Nanobody variants against a carboxymuconolactone decarboxylase-like protein

This site asks a binder to handle greasy and charged side chains together. It lies on a bacterial carboxymuconolactone decarboxylase-like domain-containing protein, where a mostly helical surface mixes phenylalanines and leucines with arginines and acidic residues. Covering nonpolar groups is generally favorable, but covering charges strips away their water. All structures and binding effects here, however plausible, are computed rather than measured.

Target sequence: MTDFPIHTIDTAPGHAKQPLASLHEAFGFIPGAAGVMANSAPLMSSFFSAFGHFRGEGTFTGAERQVVLLSNAVTNNCAWAVAFHTLEALADGVPPAEVAAIRQRELPADPRFAALSALSRALIERRGRLDEADLAGFRAAGFDRDQVLEVVTGVAISTMTNYAANVADLPLEEPLREHAWEPKH

Starting nanobody: EVQLVESGGGLVQPGGSLRLSCAASGFTSRPDMMAWYRQAPGKGRELVAGIFLGVYPNYADSVKGRFTISRDNAKNTLYLQMNSLRPEDTAVYYCAAVTIDPNGPNVNIHWGQGTLVTVSS

Predicted structure:
Amino acid sequence: MTDFPIHTIDTAPGHAKQPLASLHEAFGFIPGAAGVMANSAPLMSSFFSAFGHFRGEGTFTGAERQVVLLSNAVTNNCAWAVAFHTLEALADGVPPAEVAAIRQRELPADPRFAALSALSRALIERRGRLDEADLAGFRAAGFDRDQVLEVVTGVAISTMTNYAANVADLPLEEPLREHAWEPKH
Amino acid sequence: EVQLVESGGGLVQPGGSLRLSCAASGFTSRPDMMAWYRQAPGKGRELVAGIFLGVYPNYADSVKGRFTISRDNAKNTLYLQMNSLRPEDTAVYYCAAVTIDPNGPNVNIHWGQGTLVTVSS
């Protein structure tokens, strides 16, 4: 297994020092995936741009964004990201039963959350080749055509963070251990 | 428009307690971190306590064990319970909300107007 340093602000290359400092200020710690991504300027820069736009310019609520990101983490089989997005989903008001359903690879009960989770899973598993049932279900929950592409943005963000975490075999830092999740083997 | 309005400051004797509140409004997205800062006369503004997503508090060493930060996400309100107050805790206390700039790696900090806490005999 290739050893990837998990950077702190002090150890990070110059391009990553300010982004990591900003994350520490925003989250109270540096998420380990960001510490890994700091090894690659194009990866880190692309992640921050996409993450910023998804949170700042999208049409989804905070809860809806976390349903997408948690569903991506589960589908990508990423223990680190499932723990991180469990914490964020609870903080953004996703009910614990809905979070538990997604973590168990089940659909949430709320129709909008279910549609977001199902589309996220379908996008990842089918590599973007959605069928008519996927699209019809998404629209029936009240989402429009352009919001399909907004979920694609969420999938891209998750690919960057989840793959970096999986490649580096990223352990859970202390704030995340309460939400540990066992990936499939 | 984002607004942070502090309340609960006042005059208290050493060893006393105060509870500060900060009502937040106008946010379109929940800030990940909210915090209390303070500024004593003639000094710079310093972090007192911050709370990540309403659940993971951190504290300046000078206040650990005496102050408790909490956040009620449903009411969009931040609290600071200050116990065992000392004269050196005298300061203007500011509520802050911290967000990541969506177009860069910097943070945006929104400040309240402050509430004065005076600890003296």
């Amino acid at each position: 297994m290739t050893d990837f340093p998990i950077h702190t602000i002090d150890t990070a290359p110059g391009h990553a020092k300010q982004p990591l400092a900003s994350l520490h200020e925003a989250f109270g710690f540096i998420p380990g995936a960001a510490g890994v991504m700091a090894n690659s300027a194009p990866l880190m820069s692309s992640f921050f741009s996409a993450f910023g736009h998804f949170r700042g310019e999208g049409t989804f609520t905070g809860a809806e964004r976390q349903v997408v990101l948690l569903s991506n983490a589960v589908t990508n089989n990423c223990a680190w990201a499932v723990a991180f997005h469990t914490l964020e989903a609870l903080a953004d008001g996703v009910p614990p039963a809905e979070v538990a359903a997604i973590r168990q690879r089940e659909l949430p009960a709320d129709p909008r959350f279910a549609a977001l989770s199902a589309l996220s899973r379908a996008l990842i598993e089918r590599r973007g080749r959605l069928d008519e049932a996927d699209l019809a279900g998404f629209r029936a929950a009240g989402f429009d055509r352009d919001q399909v592409l907004e979920v694609v943005t969420g999938v891209a963000i998750s690919t960057m963070t989840n793959y970096a975490a999986n490649v580096a075999d990223l352990p859970l830092e202390e704030p995340l251990r309460e939400h540990a999740w066992e990936p499939k083997h | 428009e984002v607004q942070l309005v502090e309340s609960g400051g006042g005059l208290v004797q050493p060893g006393g307690s105060l509870r500060l509140s900060c009502a937040a409004s106008g946010f379109t997205s929940r800030p990940d971190m909210m915090a209390w800062y303070r500024q004593a006369p003639g000094k710079g503004r310093e972090l007192v306590a911050g709370i990540f997503l309403g659940v993971y508090p951190n504290y300046a060493d000078s206040v650990k064990g005496r102050f408790t930060i909490s956040r009620d996400n449903a009411k969009n309100t931040l609290y600071l319970q200050m116990n065992s107050l000392r004269p050196e805790d005298t300061a203007v206390y500011y509520c802050a909300a911290v967000t990541i700039d969506p177009n860069g790696p910097n943070v945006n900090i929104h400040w309240g107007q402050g509430t004065l806490v005076t600890v003296s005999s």

Numbering is sequential along each chain and follows no antibody scheme.

Candidate 1 changes V to E at position 98 and I to T at position 109, both in the binder's CDR3, and predicted binding is weaker. V98 rests against target A26, while I109 has no consistent partner. The variant cannot be placed reliably, so its contacts are unknown, but a charge beside an alanine methyl group is a plausible cost.

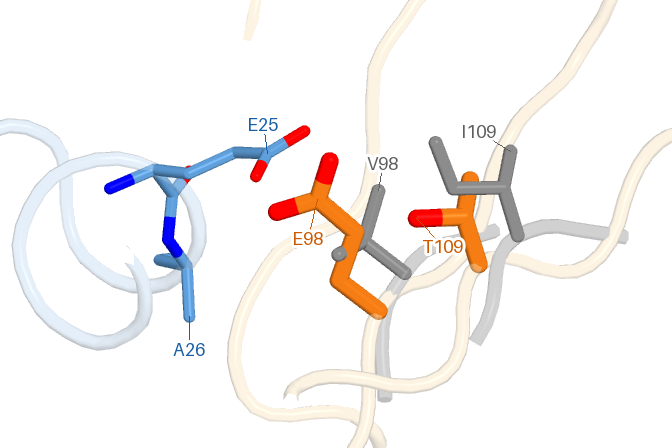
V to E at 98 and I to T at 109 near target E25 and A26, with old side chains gray, new ones orange and target residues blue. The close-ups each come from a single predicted structure, whose polar contacts are dashed; the discussion ignores those that don't recur across predictions.

Candidate 2, V to Q at position 98 with V to Y at position 107, comes out behind in the prediction. These CDR3 valines touch target A26 and S22, respectively. Larger, more polar replacements may fit poorly, though there is no dependable structure to show it.

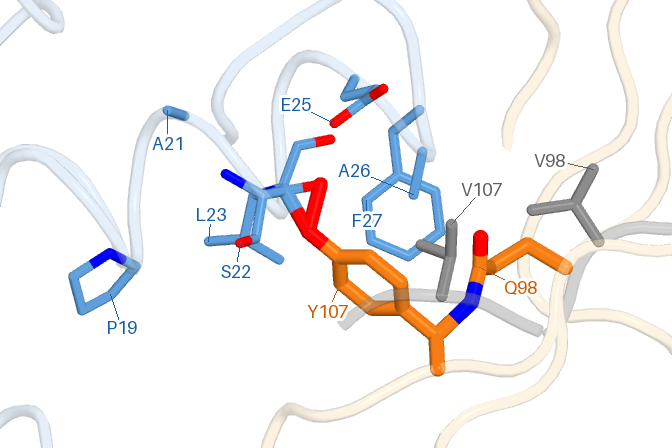
V to Q at 98 and V to Y at 107, with target S22, A26 and F27.

Candidate 3 combines M to V at position 33 in CDR1 with Y to M at position 56 in CDR2, and the calculation disfavors it. Binder M33 makes no regular contact, whereas Y56 lies against target P175. Aromatic rings pair well with proline, so losing the ring may matter, but the new arrangement is uncertain.

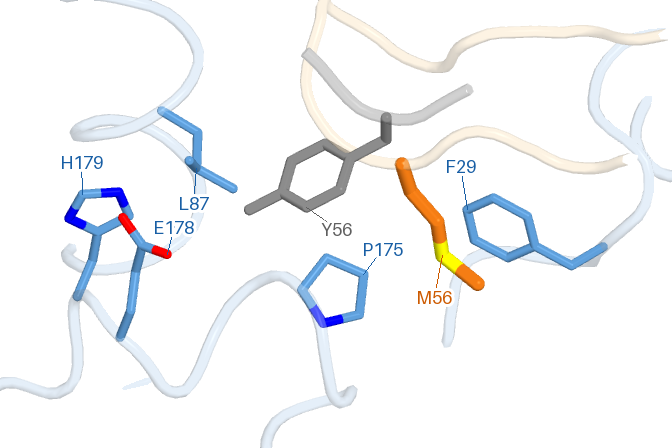
Y to M at 56, with target F29, L87 and P175.

In candidate 4, D to Y at position 32 and F to W at position 52 are predicted to diminish binding. D32 in CDR1 forms a salt bridge with target R55, and F52 in CDR2 meets target F29. Tyrosine gives up the charge and tryptophan needs more room. With no trustworthy model of the complex, either could be responsible.

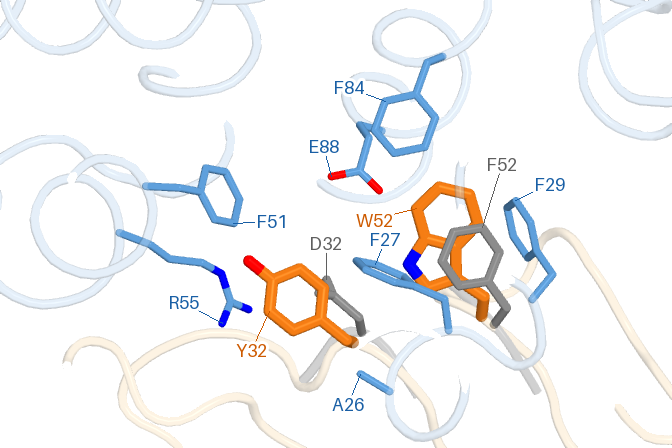
D to Y at 32 and F to W at 52, with target F29, R55 and E88.

Candidate 5 edits CDR1, S to D at position 29 and R to K at position 30, and predicted binding is much weaker. Binder S29 only grazes target R55 and R65, but R30 forms a salt bridge with target D92 and a hydrogen bond to the backbone of A91. The new contacts are unresolved. Lysine keeps the charge, yet may lack the reach and hydrogen-bonding geometry of arginine, and the added aspartate could also contribute.

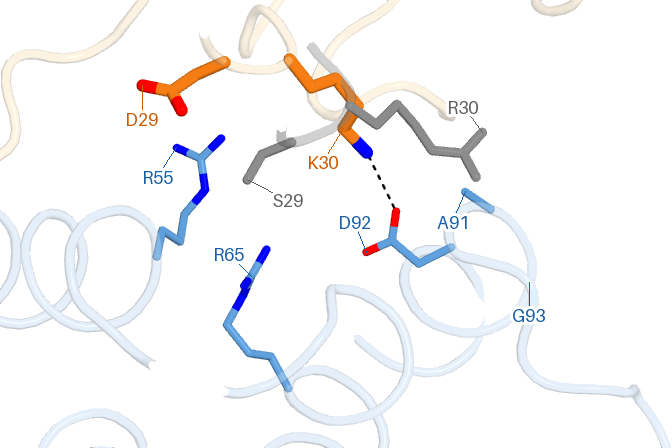
S to D at 29 and R to K at 30, with target R55, R65, A91 and D92.

Candidate 6 takes D to Q at position 32 and V to L at position 55, and falls behind in the prediction. Glutamine removes a possible repulsion from target E88 but also forfeits the salt bridge to R55. In CDR2, leucine adds bulk where V55 already meets target L87. No reliable placement emerges to clarify either effect.

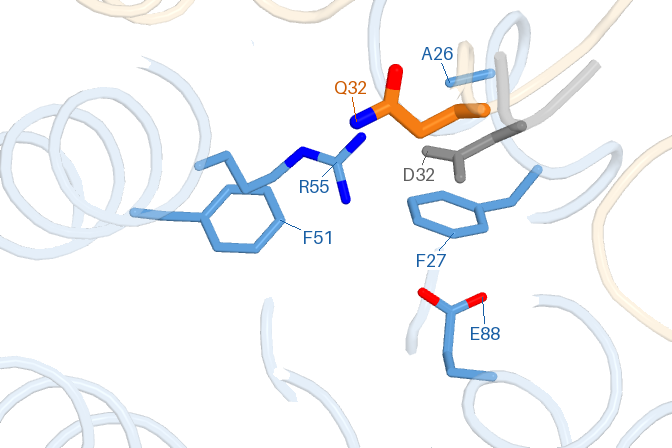
D to Q at 32, with target R55 and E88.

Candidate 7 is a single CDR3 edit, I to H at position 100, and is disfavored by the calculation. I100 sits against target F51, and the histidine's contacts cannot be assigned. A polar imidazole probably suits this phenyl ring's surroundings less well than a hydrocarbon chain does.

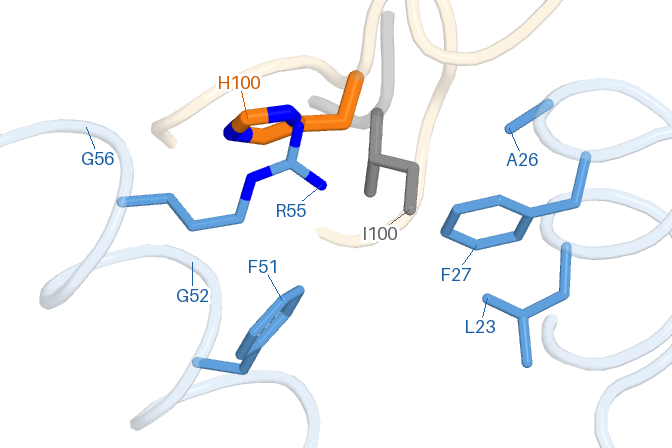
I to H at 100, with target L23, F27 and F51.

Candidate 8, F to Y at position 52, leaves predicted binding about the same. The ring trades target F29 for F27 and G28, and binder D32 picks up target A26. The site seems to tolerate the hydroxyl without rewarding it, and the edit is not kept.

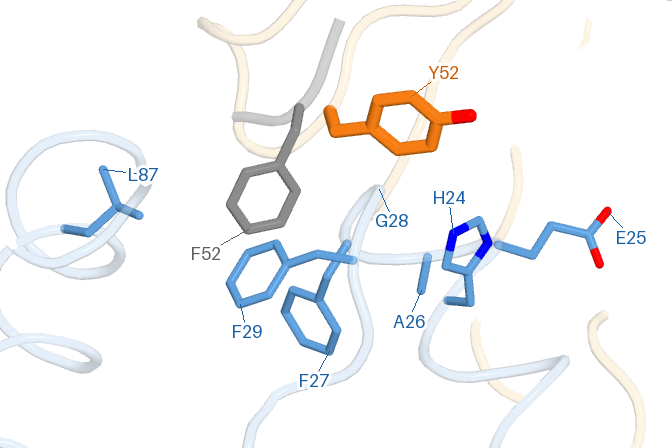
F to Y at 52, with target F27, G28 and F29.

Candidate 9 pairs L to V at position 53 with V to I at position 107, and predicted binding is weaker. L53 in CDR2 leans on target L87 and E88, and V107 on target S22. Valine may fall short or isoleucine may crowd, but the modelled complex is too uncertain to say. The starting nanobody is still the best design so far.

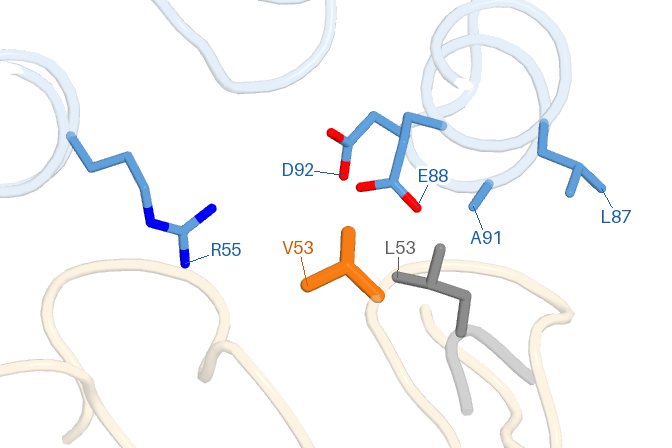
L to V at 53, with target L87, E88 and A91.

Candidate 10 pairs S to F at position 29 with I to L at position 100, and comes out ahead in the prediction. Binder F29 lies against target R55, which serine only brushed. L100 keeps target F51 and adds S22, L23, A26 and F27. Binder D32 also gains target A26 and F27 and is no longer close to the like charge of E88. Broader nonpolar contact and less repulsion may explain the gain, though neither edit is tested alone. Both carry forward.

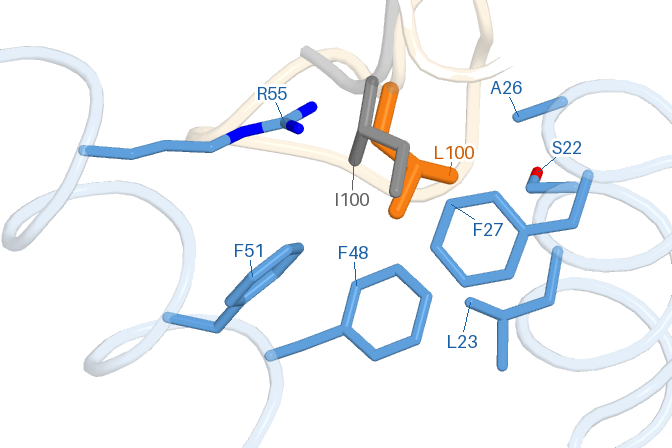
I to L at 100, with target S22, L23, A26, F27 and F51.

In candidate 11, N to V at position 58 in CDR2 and P to H at position 102 in CDR3 are predicted to boost binding. V58 reaches target G28, where asparagine had no steady partner, and H102 keeps target G52 while adding G56. Binder P105 exchanges target Q18 for F48. Glycines leave the target backbone open to close approach, which both new side chains may exploit. The pair joins the best design so far.

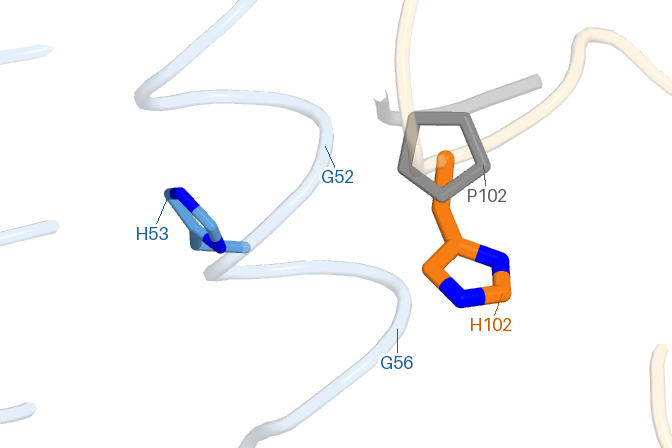
P to H at 102, with target G52, H53 and G56.

Candidate 12, F to D at position 52, comes out far behind in the prediction. In the best design so far, F52 nestles against target F27 and F29. The variant has no credible docked structure, but the likely cause is the exchange of ring contacts for a short, charged group that is costly to bury.

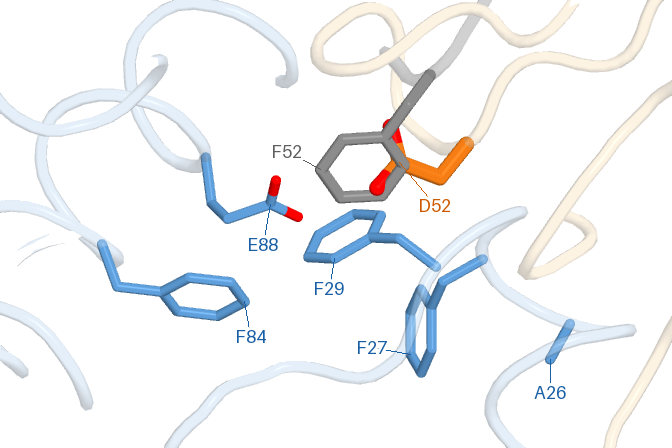
F to D at 52, with target F27, F29 and E88.

Candidate 13 changes R to G at position 30 and P to G at position 105, and the calculation strongly disfavors it. R30 touches target A91 and pairs with D92. P105 in CDR3 meets target P19 and F48, and its backbone hydrogen-bonds to S22. Glycines remove these side chains and probably loosen both loops, although the resulting geometry is undetermined.

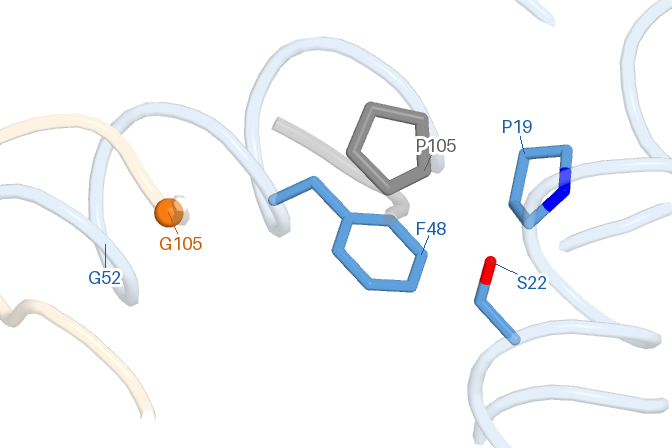
P to G at 105, laid onto the earlier design's pose, with target P19, S22 and F48.

Candidate 14 changes G to F at position 104 in CDR3, and predicted binding is stronger. Glycine has no lasting contact, whereas the ring reaches target P19, L23, M44 and F48. The binder shifts: R30 gains a salt bridge to target E88, F52 gains target P31, L53 leaves target E88 and A91 for F84, and D32 loses target A26. Covering the hydrophobic patch is the likeliest source of the gain, and the edit is kept.

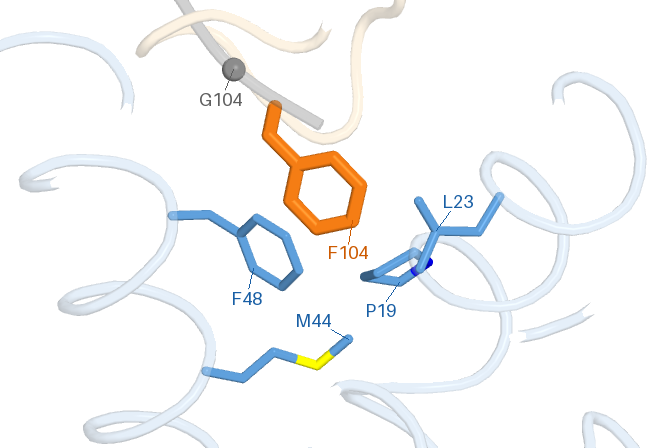
G to F at 104, with target P19, L23, M44 and F48.

Candidate 15, Y to R at position 56 with L to W at position 100, is predicted to diminish binding. R56 loses the tyrosine's contacts with target F29 and P175. W100 retains target F48 and the backbone hydrogen bond to R55, but trades L23 and F27 for packing against F51 and R55. As the binder moves, its F52 loses target F29 and P31. Poorer coverage of this target loop may be the cost.

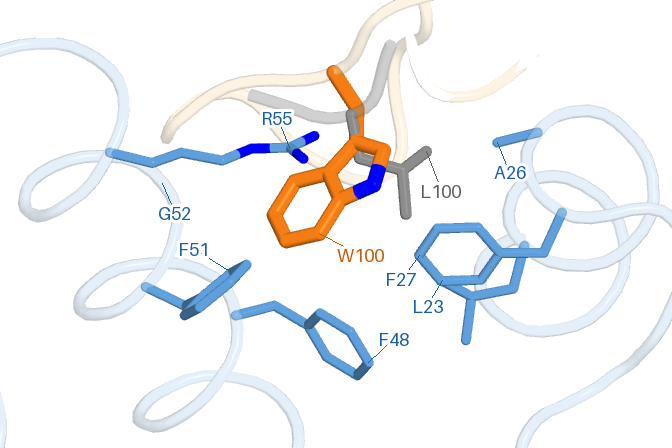
L to W at 100, with target L23, F27, F48, F51 and R55.

Candidate 16 combines F to D at position 29 with F to Y at position 52, and comes out behind in the prediction. Binder D29 gives up the packing against target R55 and only skims R65. Y52 keeps target F27 and F29, loses P31 and hydrogen-bonds to E88. The shifted binder gains contact with target A26, but its R30, L53 and V55 lose their respective links to target E88, F84 and L87. Since tyrosine was neutral earlier, suspicion falls on position 29, though the surroundings have changed.

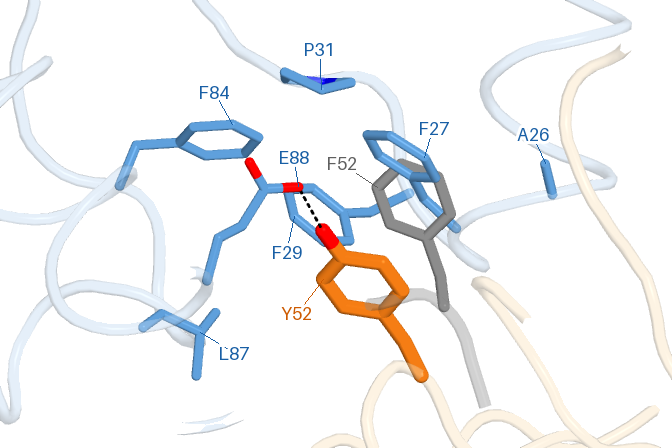
F to Y at 52, with target F27, F29, P31 and E88.

Candidate 14 is the best overall, far ahead of the start in predicted binding, with an interface modelled at moderate confidence. It carries S to F at 29, N to V at 58, I to L at 100, P to H at 102 and G to F at 104.

Final nanobody: EVQLVESGGGLVQPGGSLRLSCAASGFTFRPDMMAWYRQAPGKGRELVAGIFLGVYPVYADSVKGRFTISRDNAKNTLYLQMNSLRPEDTAVYYCAAVTLDHNFPNVNIHWGQGTLVTVSS

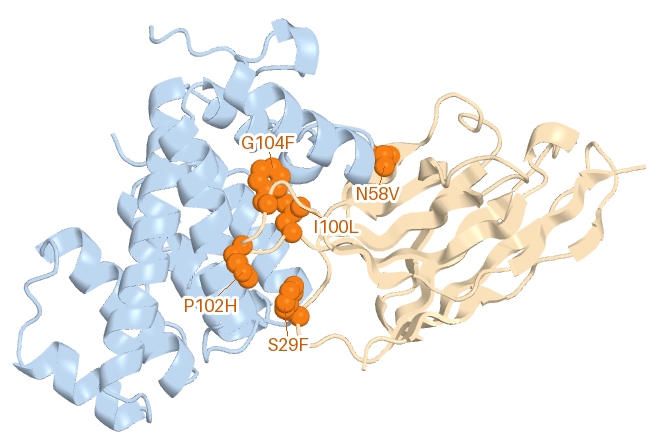
The whole final complex, with the target pale blue, the binder pale orange and side chains that differ from the start as orange spheres.

The predictions favor a binder that covers this target's nonpolar patches and pairs with the neighboring charges. In CDR3, that means phenylalanine at 104 against target P19, L23, M44 and F48, and an aliphatic residue such as leucine at 100. In CDR2, it means phenylalanine at 52 beside target F27 and F29, with tyrosine tolerated in the starting design. Each of these positions has evidence from a single edit.

Paired edits give less direct support for arginine at 30 facing target E88 and D92, aspartate at 32 and phenylalanine at 29 beside target R55, and tyrosine at 56 on target P175. They also favor leucine at 53, histidine at 102, proline at 105 and compact valines at 55, 58, 98 and 107. The calculations argue against charge at 52 and histidine at 100 and, more tentatively, against polar residues at 98, aspartate at 29, tryptophan at 52 or 100, and giving up binder R30 or Y56.